Side-chain changes in a minibinder against ribosome-binding factor A

A methionine on a strand of the target is this site's most distinctive residue, offering a flexible, nonpolar side chain beside backbone groups available for pairing. The target is ribosome-binding factor A from Bacillota, and the binder had 80 residues. All structures and binding outcomes here came from computation; none was measured.

Target sequence: MADRIVRISEEVKKEISNIIQNEIKDPRLPSMVSIVSCTVTKDLRYAKVFVSVLGNEEQKKNAISALKSAAGFIRRELGHRVQLRYTPEIHFELDTSIEHGIHINKLLDDAKKEFTE

Starting binder: MSEKEKREIRLQMAYWMHQNMKRARKQGEDDFYFIDFGGDPELRRLFREMKREFNRMARKYRHDPEAFDRWMERKIRRLQ

Folding the sequences together gives this model.
Amino acid sequence: MADRIVRISEEVKKEISNIIQNEIKDPRLPSMVSIVSCTVTKDLRYAKVFVSVLGNEEQKKNAISALKSAAGFIRRELGHRVQLRYTPEIHFELDTSIEHGIHINKLLDDAKKEFTE
Amino acid sequence: MSEKEKREIRLQMAYWMHQNMKRARKQGEDDFYFIDFGGDPELRRLFREMKREFNRMARKYRHDPEAFDRWMERKIRRLQ
Repeated sequence: MADRIVRISEEVKKEISNIIQNEIKDPRLPSMVSIVSCTVTKDLRYAKVFVSVLGNEEQKKNAISALKSAAGFIRRELGHRVQLRYTPEIHFELDTSIEHGIHINKLLDDAKKEFTE
Repeated sequence: MSEKEKREIRLQMAYWMHQNMKRARKQGEDDFYFIDFGGDPELRRLFREMKREFNRMARKYRHDPEAFDRWMERKIRRLQ
């Protein structure tokens, strides 16, 4: 039997992703965001959502700020889409674990500058 | 955008998608979501193309993650 909170977290992750994809229009958001994980607390009060952003540091900061600003709207929409006794507050965090690969071209450019001088 | 810039963007997208999937696998997550927001229509089109292909091949190799990884690595290499 799958853990109830795990199934809730999976459903909340799905619905939050759909709301962000279809209902959010914000020029601060980059074109590419991934929902890495979503964990709902056992008391249903909080959903911690880790996001990855394809972009530079400014784009990442803008994306997380836009998502945090929309958290109330996202929570409201979530409450219409899931059958929970309490709709969790949405807390967005930036996932930095993937950024190593995104800097490959910058590393090559820096190596070329160092070699030339 | 030039063809060189489009190729570079596709390379970054492919790498980023693959890393996100590998991270989701390590956490036991079966689902991953790539979201395209507004902004530049050409970037959105490129992202949708990459997303479609990524999802198709992830589905094809859903029971063989090593085969998917090999396919992604070849795709990334071709884009370099």

In the starting model, the binder's first helix lay across the target's strands, its own strand paired with target Val33 and Ile35, and its second helix reached that methionine, Met32. Each variant was made from the best design so far, called the parent.

1. The predicted effect of p.Gln12Phe with p.Asn20Tyr, both in the first helix, was strongly negative. In the parent, binder Gln12 grazed target Leu54, while Asn20 hydrogen-bonded to target Ser34 and rested on Ile98. The variant could not be placed reliably. Crowding by an aromatic ring is plausible, but neither change can be blamed alone.

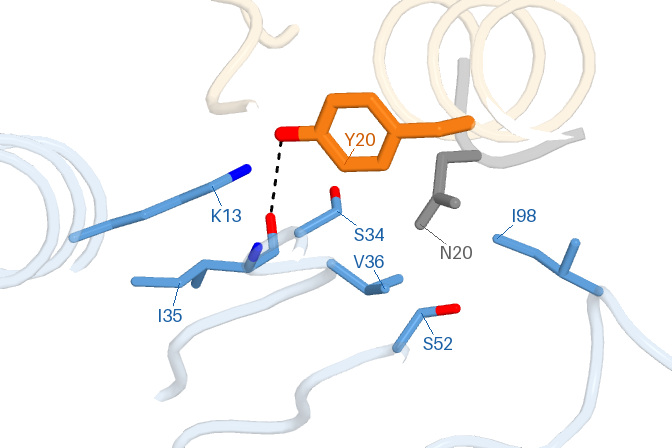
The p.Asn20Tyr change, with the old side chain gray, the new one orange and target residues, including Ser34 and Ile98, blue. Only one of the repeated predictions is pictured each time, with dashes for its possible hydrogen bonds; the description keeps to bonds found in a majority of the models.

2. For p.Glu8Tyr with p.Arg23Tyr, also in the first helix, modelled binding was about level with the parent. Binder position 8, previously without a lasting contact, reached target Leu108 and Ala111. Position 23 kept target Val36 but lost Ile98, a salt bridge to Asp95 and a hydrogen bond to Ser97. Gains and losses may have cancelled, and neither change was kept.

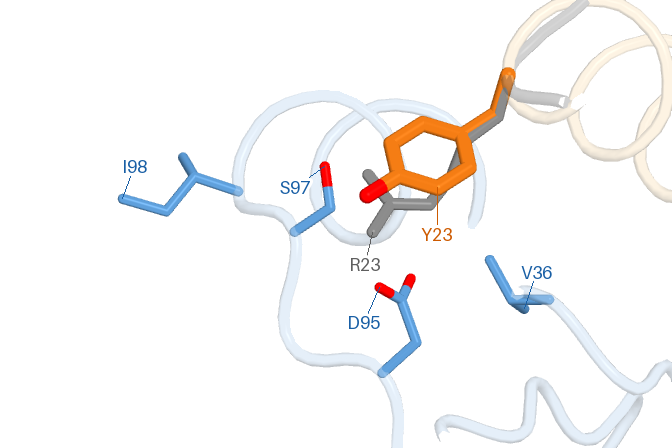
The p.Arg23Tyr change with target Val36, Asp95, Ser97 and Ile98.

3. Under p.Tyr33His, in the binder's strand, predicted affinity hardly moved. Tyrosine had lain against target Lys13, Lys14 and Ser17, with backbone hydrogen bonds to Ser34 and Ile35. The smaller histidine kept only Ser17, while binder Tyr15 picked up target His100. The contacts do not explain why the losses cost so little.

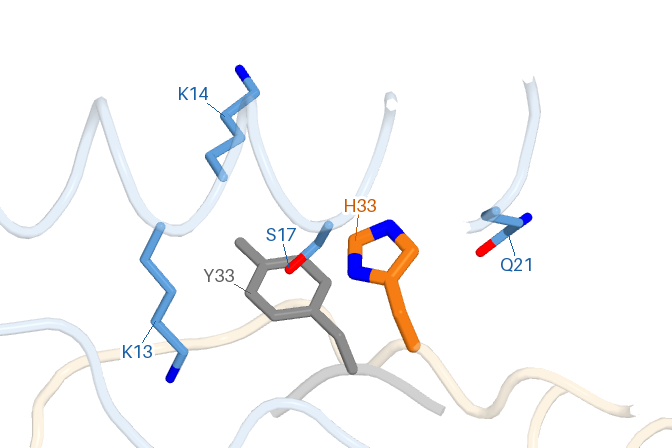
The p.Tyr33His change with target Lys13, Lys14, Ser17 and Gln21.

4. Introduced into the parent, p.Asn20Ser and p.Asp36Phe produced a gain in computed binding. Binder Ser20 only brushed the target, giving up asparagine's hydrogen bond to target Ser34. In the binder's strand, position 36 traded a hydrogen bond to target Gln21 for packing against Met32. Covering methionine with a nonpolar ring is a plausible benefit, though the changes were not tested separately. Both were carried forward.

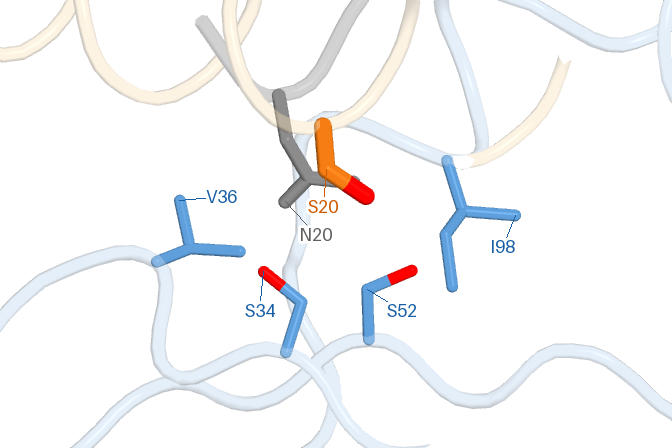
The p.Asn20Ser change with target Ser34, Val36, Ser52 and Ile98.

5. The p.Arg23Tyr variant's affinity was estimated to be lower than the new parent's. Binder Arg23 had formed a salt bridge with target Asp95, whereas tyrosine lay against Val36, Asp95, Ser97 and Ile98. A rigid ring may suit this partly polar patch poorly, a cost that the accompanying change could have masked in variant 2.

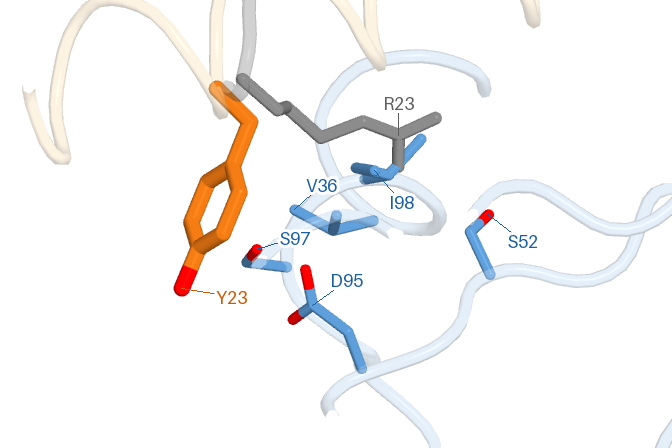
The p.Arg23Tyr change with target Val36, Ser52, Asp95, Ser97 and Ile98.

6. Bearing p.Glu29Gln, in the loop before its strand, the binder was predicted to bind more strongly. Glutamate's salt bridge to target Lys13 became a hydrogen bond, and glutamine added another to the backbone of target Cys38. Binder Asp31 now formed a salt bridge with that lysine. An amide can donate as well as accept hydrogen bonds, which probably suited this spot. This became the parent.

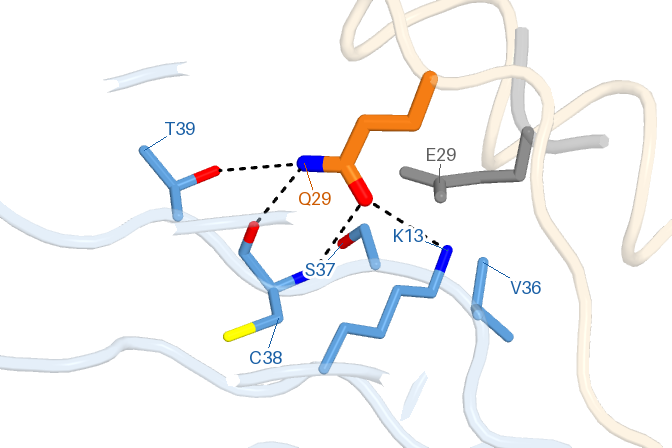
The p.Glu29Gln change with target Lys13, Ser37 and Cys38.

7. The effect of p.Tyr15Gln on modelled binding was neutral. This first-helix tyrosine had only skimmed target Ile98, and glutamine found no lasting partner, suggesting that the ring contributed little. The parent stayed.

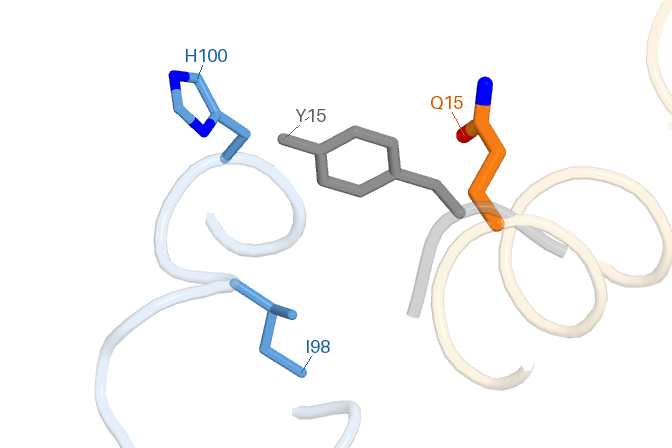
The p.Tyr15Gln change with target Ile98 and His100.

8. For the loop change p.Asp31Ser, the binding prediction was parity with the parent. Serine lost the salt bridge to target Lys13 but kept the backbone hydrogen bond, and its hydroxyl bonded to target Glu10 and Lys13. One polar arrangement apparently substituted for another. The change was not kept.

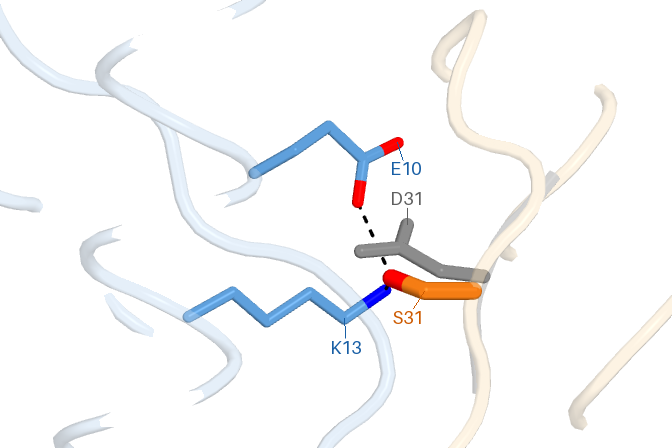
The p.Asp31Ser change with target Glu10 and Lys13.

9. Under p.Glu8Lys with p.Gln29Glu, predicted affinity moved downward. Binder position 8 left target Leu107 and only grazed Ala111. Binder Glu29 regained its salt bridge to target Lys13 but lacked the Cys38 bond, binder Asp31 lost its own bridge, and the pose shifted. This fits an undoing of variant 6, although the new lysine may also have contributed.

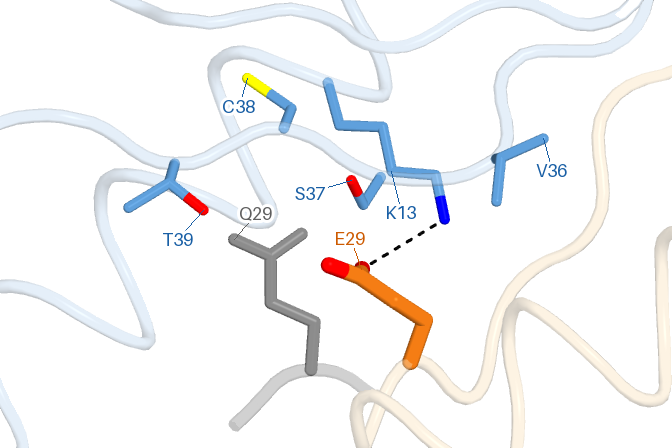
The p.Gln29Glu change with target Lys13, Ser37 and Cys38.

10. Introduced into the parent's strand, p.Ile35Tyr produced a loss in computed binding. Isoleucine had nestled among target Ser17, Ile20, Gln21 and Ile35. Tyrosine kept the backbone pairing with target Val33 and hydrogen-bonded to Ser17, but lost both target isoleucines. The new polar bonds apparently did not repay the lost nonpolar packing.

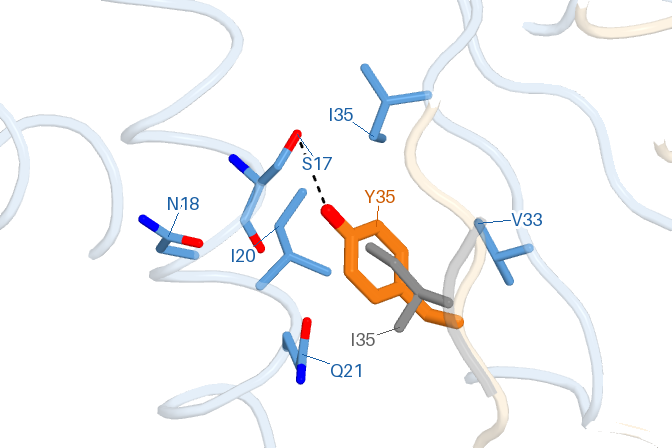
The p.Ile35Tyr change with target Ser17, Ile20, Gln21 and Ile35.

11. The p.Gln12Glu variant's affinity was estimated to be close to the parent's. Glutamine had lightly touched target Leu54, His100 and Gly101, while glutamate leaned on Ile104. This first-helix position seemed peripheral enough to accept a charge, and the parent stayed.

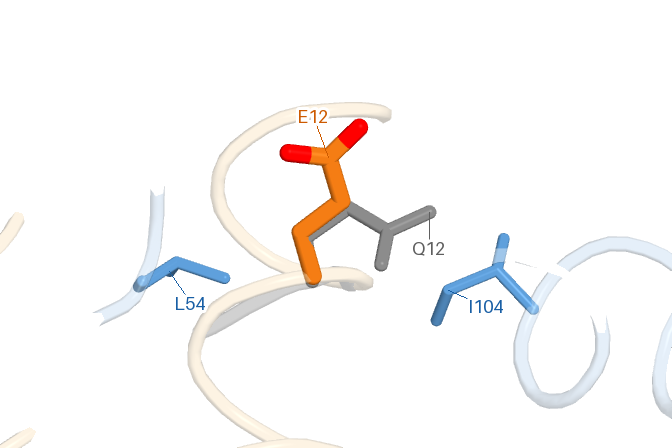
The p.Gln12Glu change with target Leu54 and Ile104, the old binder laid onto the new pose.

12. Bearing p.Trp16Phe in its first helix, the binder was expected to bind less strongly. Tryptophan had covered target Met32, Val33, Ser34, Val53 and Leu54 and hydrogen-bonded to Ser52. Phenylalanine kept those neighbours but could not make the bond, and binder Phe36 and Leu43 left target Met32 as binder Met17 and Phe34 reached it. The indole's size and its donor nitrogen may both have mattered.

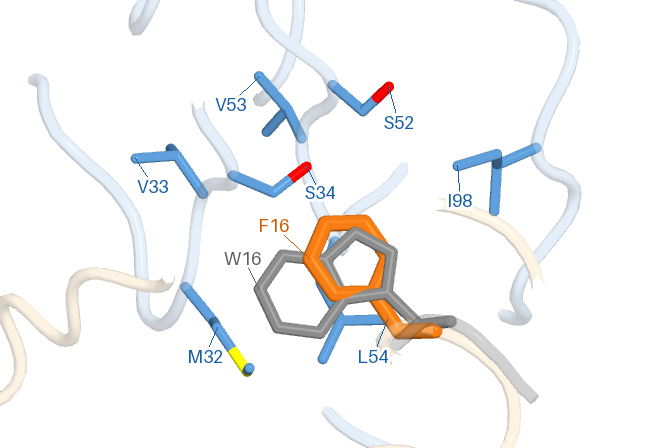
The p.Trp16Phe change with target Met32, Ser34, Ser52 and Leu54.

13. The predicted effect of p.Glu8Asn, early in the first helix, was neutral. The shorter side chain lost glutamate's contact with target Leu107, while binder Gln12 settled against target Leu54. That outlying contact seemed dispensable, and the change was not kept.

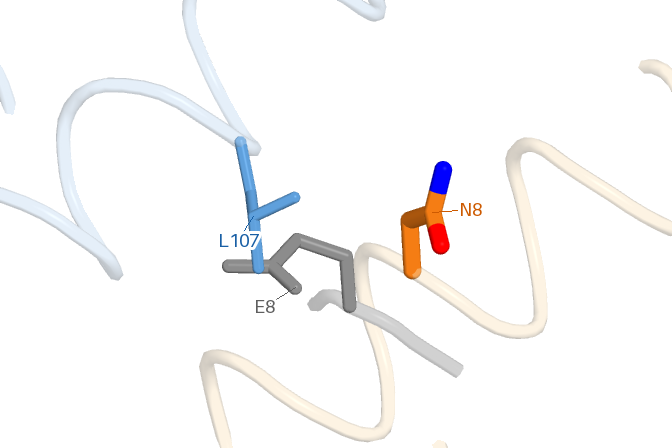
The p.Glu8Asn change with target Leu107.

14. For p.Phe47Met, in the second helix, the computed result was a large loss of binding relative to the parent. Both side chains touched target Met32, although binder Leu43 lost that contact and binder Phe36 left target Ser31. These modest differences hardly explain so large a drop. The ring may have braced the binder's own nonpolar cluster better than flexible methionine could.

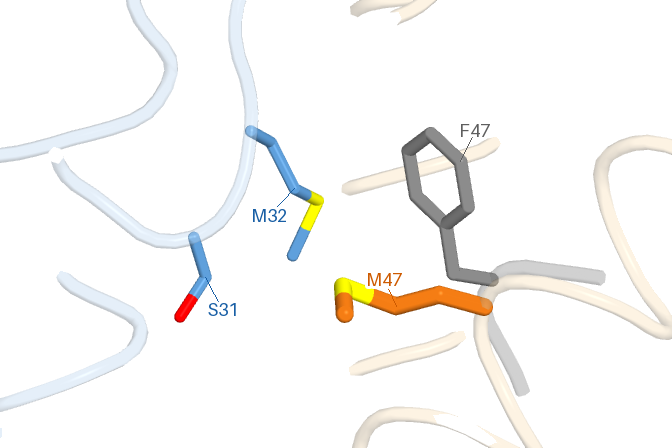
The p.Phe47Met change with target Ser31 and Met32.

15. Under p.Arg23Asp, modelled affinity stayed about where it was. Aspartate kept a hydrogen bond to target Ser97 but replaced the salt bridge to Asp95 with a close approach of like charges. The bridge therefore seemed unnecessary, so its loss alone is a poor explanation for variant 5. The parent kept its arginine.

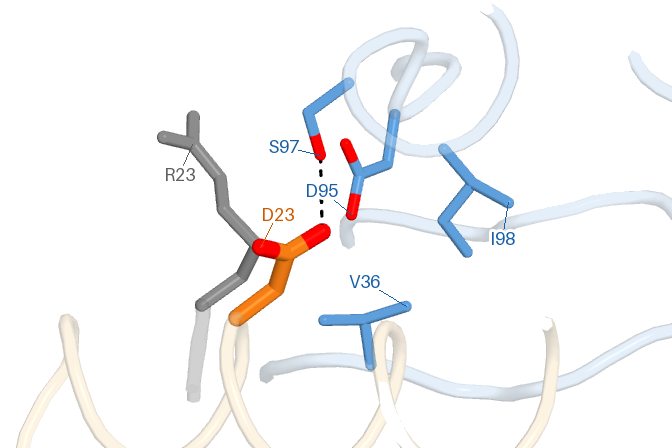
The p.Arg23Asp change with target Val36, Asp95, Ser97 and Ile98.

16. Introduced into the second helix, p.Leu43Met produced no net change in predicted binding. Leucine had rested against target Met32, which the new methionine only brushed. Close packing from this position appeared optional, and the parent stayed.

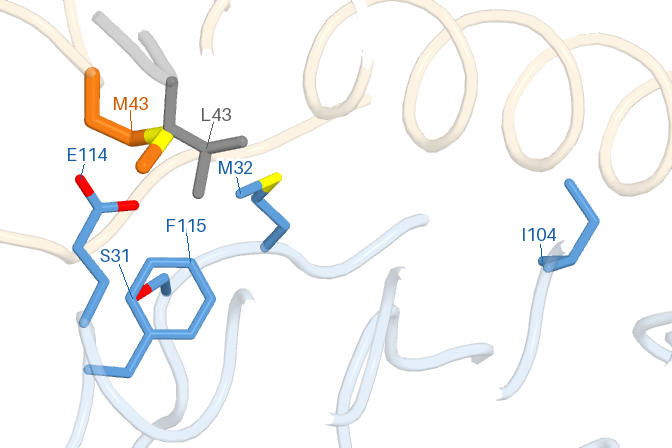
The p.Leu43Met change with target residues including Ser31 and Met32.

17. The p.Ile35Trp variant's affinity was estimated to be far below the parent's. Tryptophan still reached target Ile20, Gln21 and Ile35, exchanging Ser17 for Val33 and Ser34. However, binder Tyr33 lost its backbone pairing with target Ile35, and binder Asp31 lost its salt bridge to target Lys13. Together with variant 10, this suggests that large rings fitted poorly here and disturbed the neighbouring strand and loop.

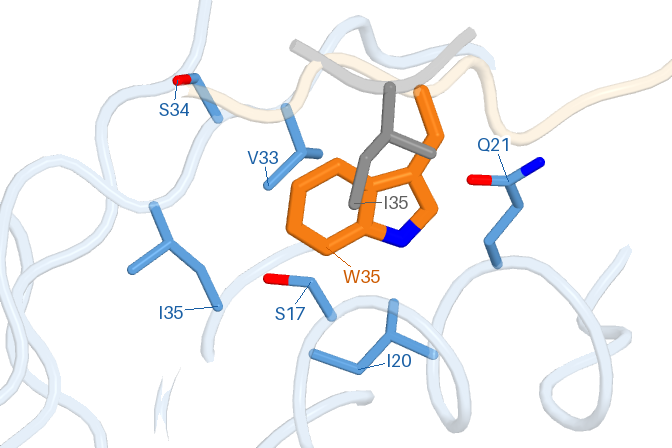
The p.Ile35Trp change with target Ile20, Gln21, Val33 and Ile35.

18. Bearing p.Phe32Val, just before its strand, the binder was predicted to bind more strongly. Phenylalanine had skimmed target Lys13 and Ile35, and valine added only faint contacts with Ser34 and Val36. Elsewhere, binder Lys51 gained a hydrogen bond to target Gln21, and binder Asp30 no longer sat near the like-charged target Glu10. The benefit may have been indirect, perhaps through valine's preference for an extended backbone. The change was kept.

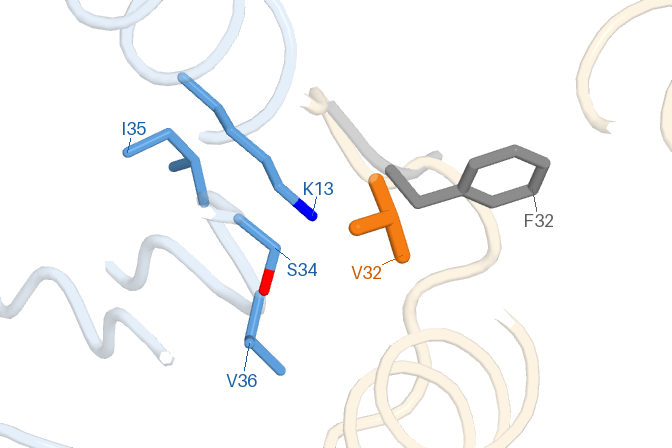
The p.Phe32Val change with target Lys13, Ser34, Ile35 and Val36.

The best design overall was variant 18, carrying p.Asn20Ser, p.Glu29Gln, p.Phe32Val and p.Asp36Phe. Its predicted binding ranked far above the start, with a confidently modelled interface in which binder Ser20 hydrogen-bonded to target Ser34.

Final binder: MSEKEKREIRLQMAYWMHQSMKRARKQGQDDVYFIFFGGDPELRRLFREMKREFNRMARKYRHDPEAFDRWMERKIRRLQ

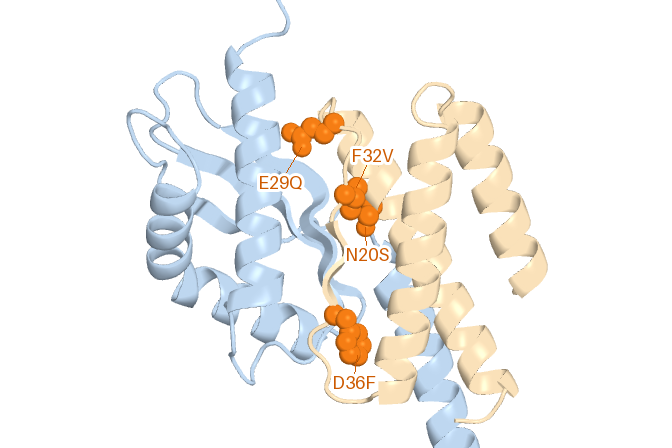
The whole final complex, with the target pale blue, the binder pale orange and side chains that differ from the start as orange spheres.

Against this target, the predictions favored a binder that paired its backbone at positions 33, 35 and 37 with target Ile35, Val33 and Ser31, and surrounded target Met32 with nonpolar side chains. On the binder, that meant tryptophan at 16, able to bond to target Ser52, and phenylalanine at 47. Phenylalanine at 36 and serine at 20 were favored as a pair. The models also preferred isoleucine at 35 against the target's isoleucines, a neutral amide at 29 reaching the backbone of target Cys38, and valine over phenylalanine at 32.

Binder positions 8, 12, 15, 23, 31, 33 and 43 each tolerated at least one replacement, and individual salt bridges seemed to count for little. The predictions argued against large rings at 35, a smaller ring at 16, methionine at 47, tyrosine alone at 23, and aromatic residues at 12 and 20 together.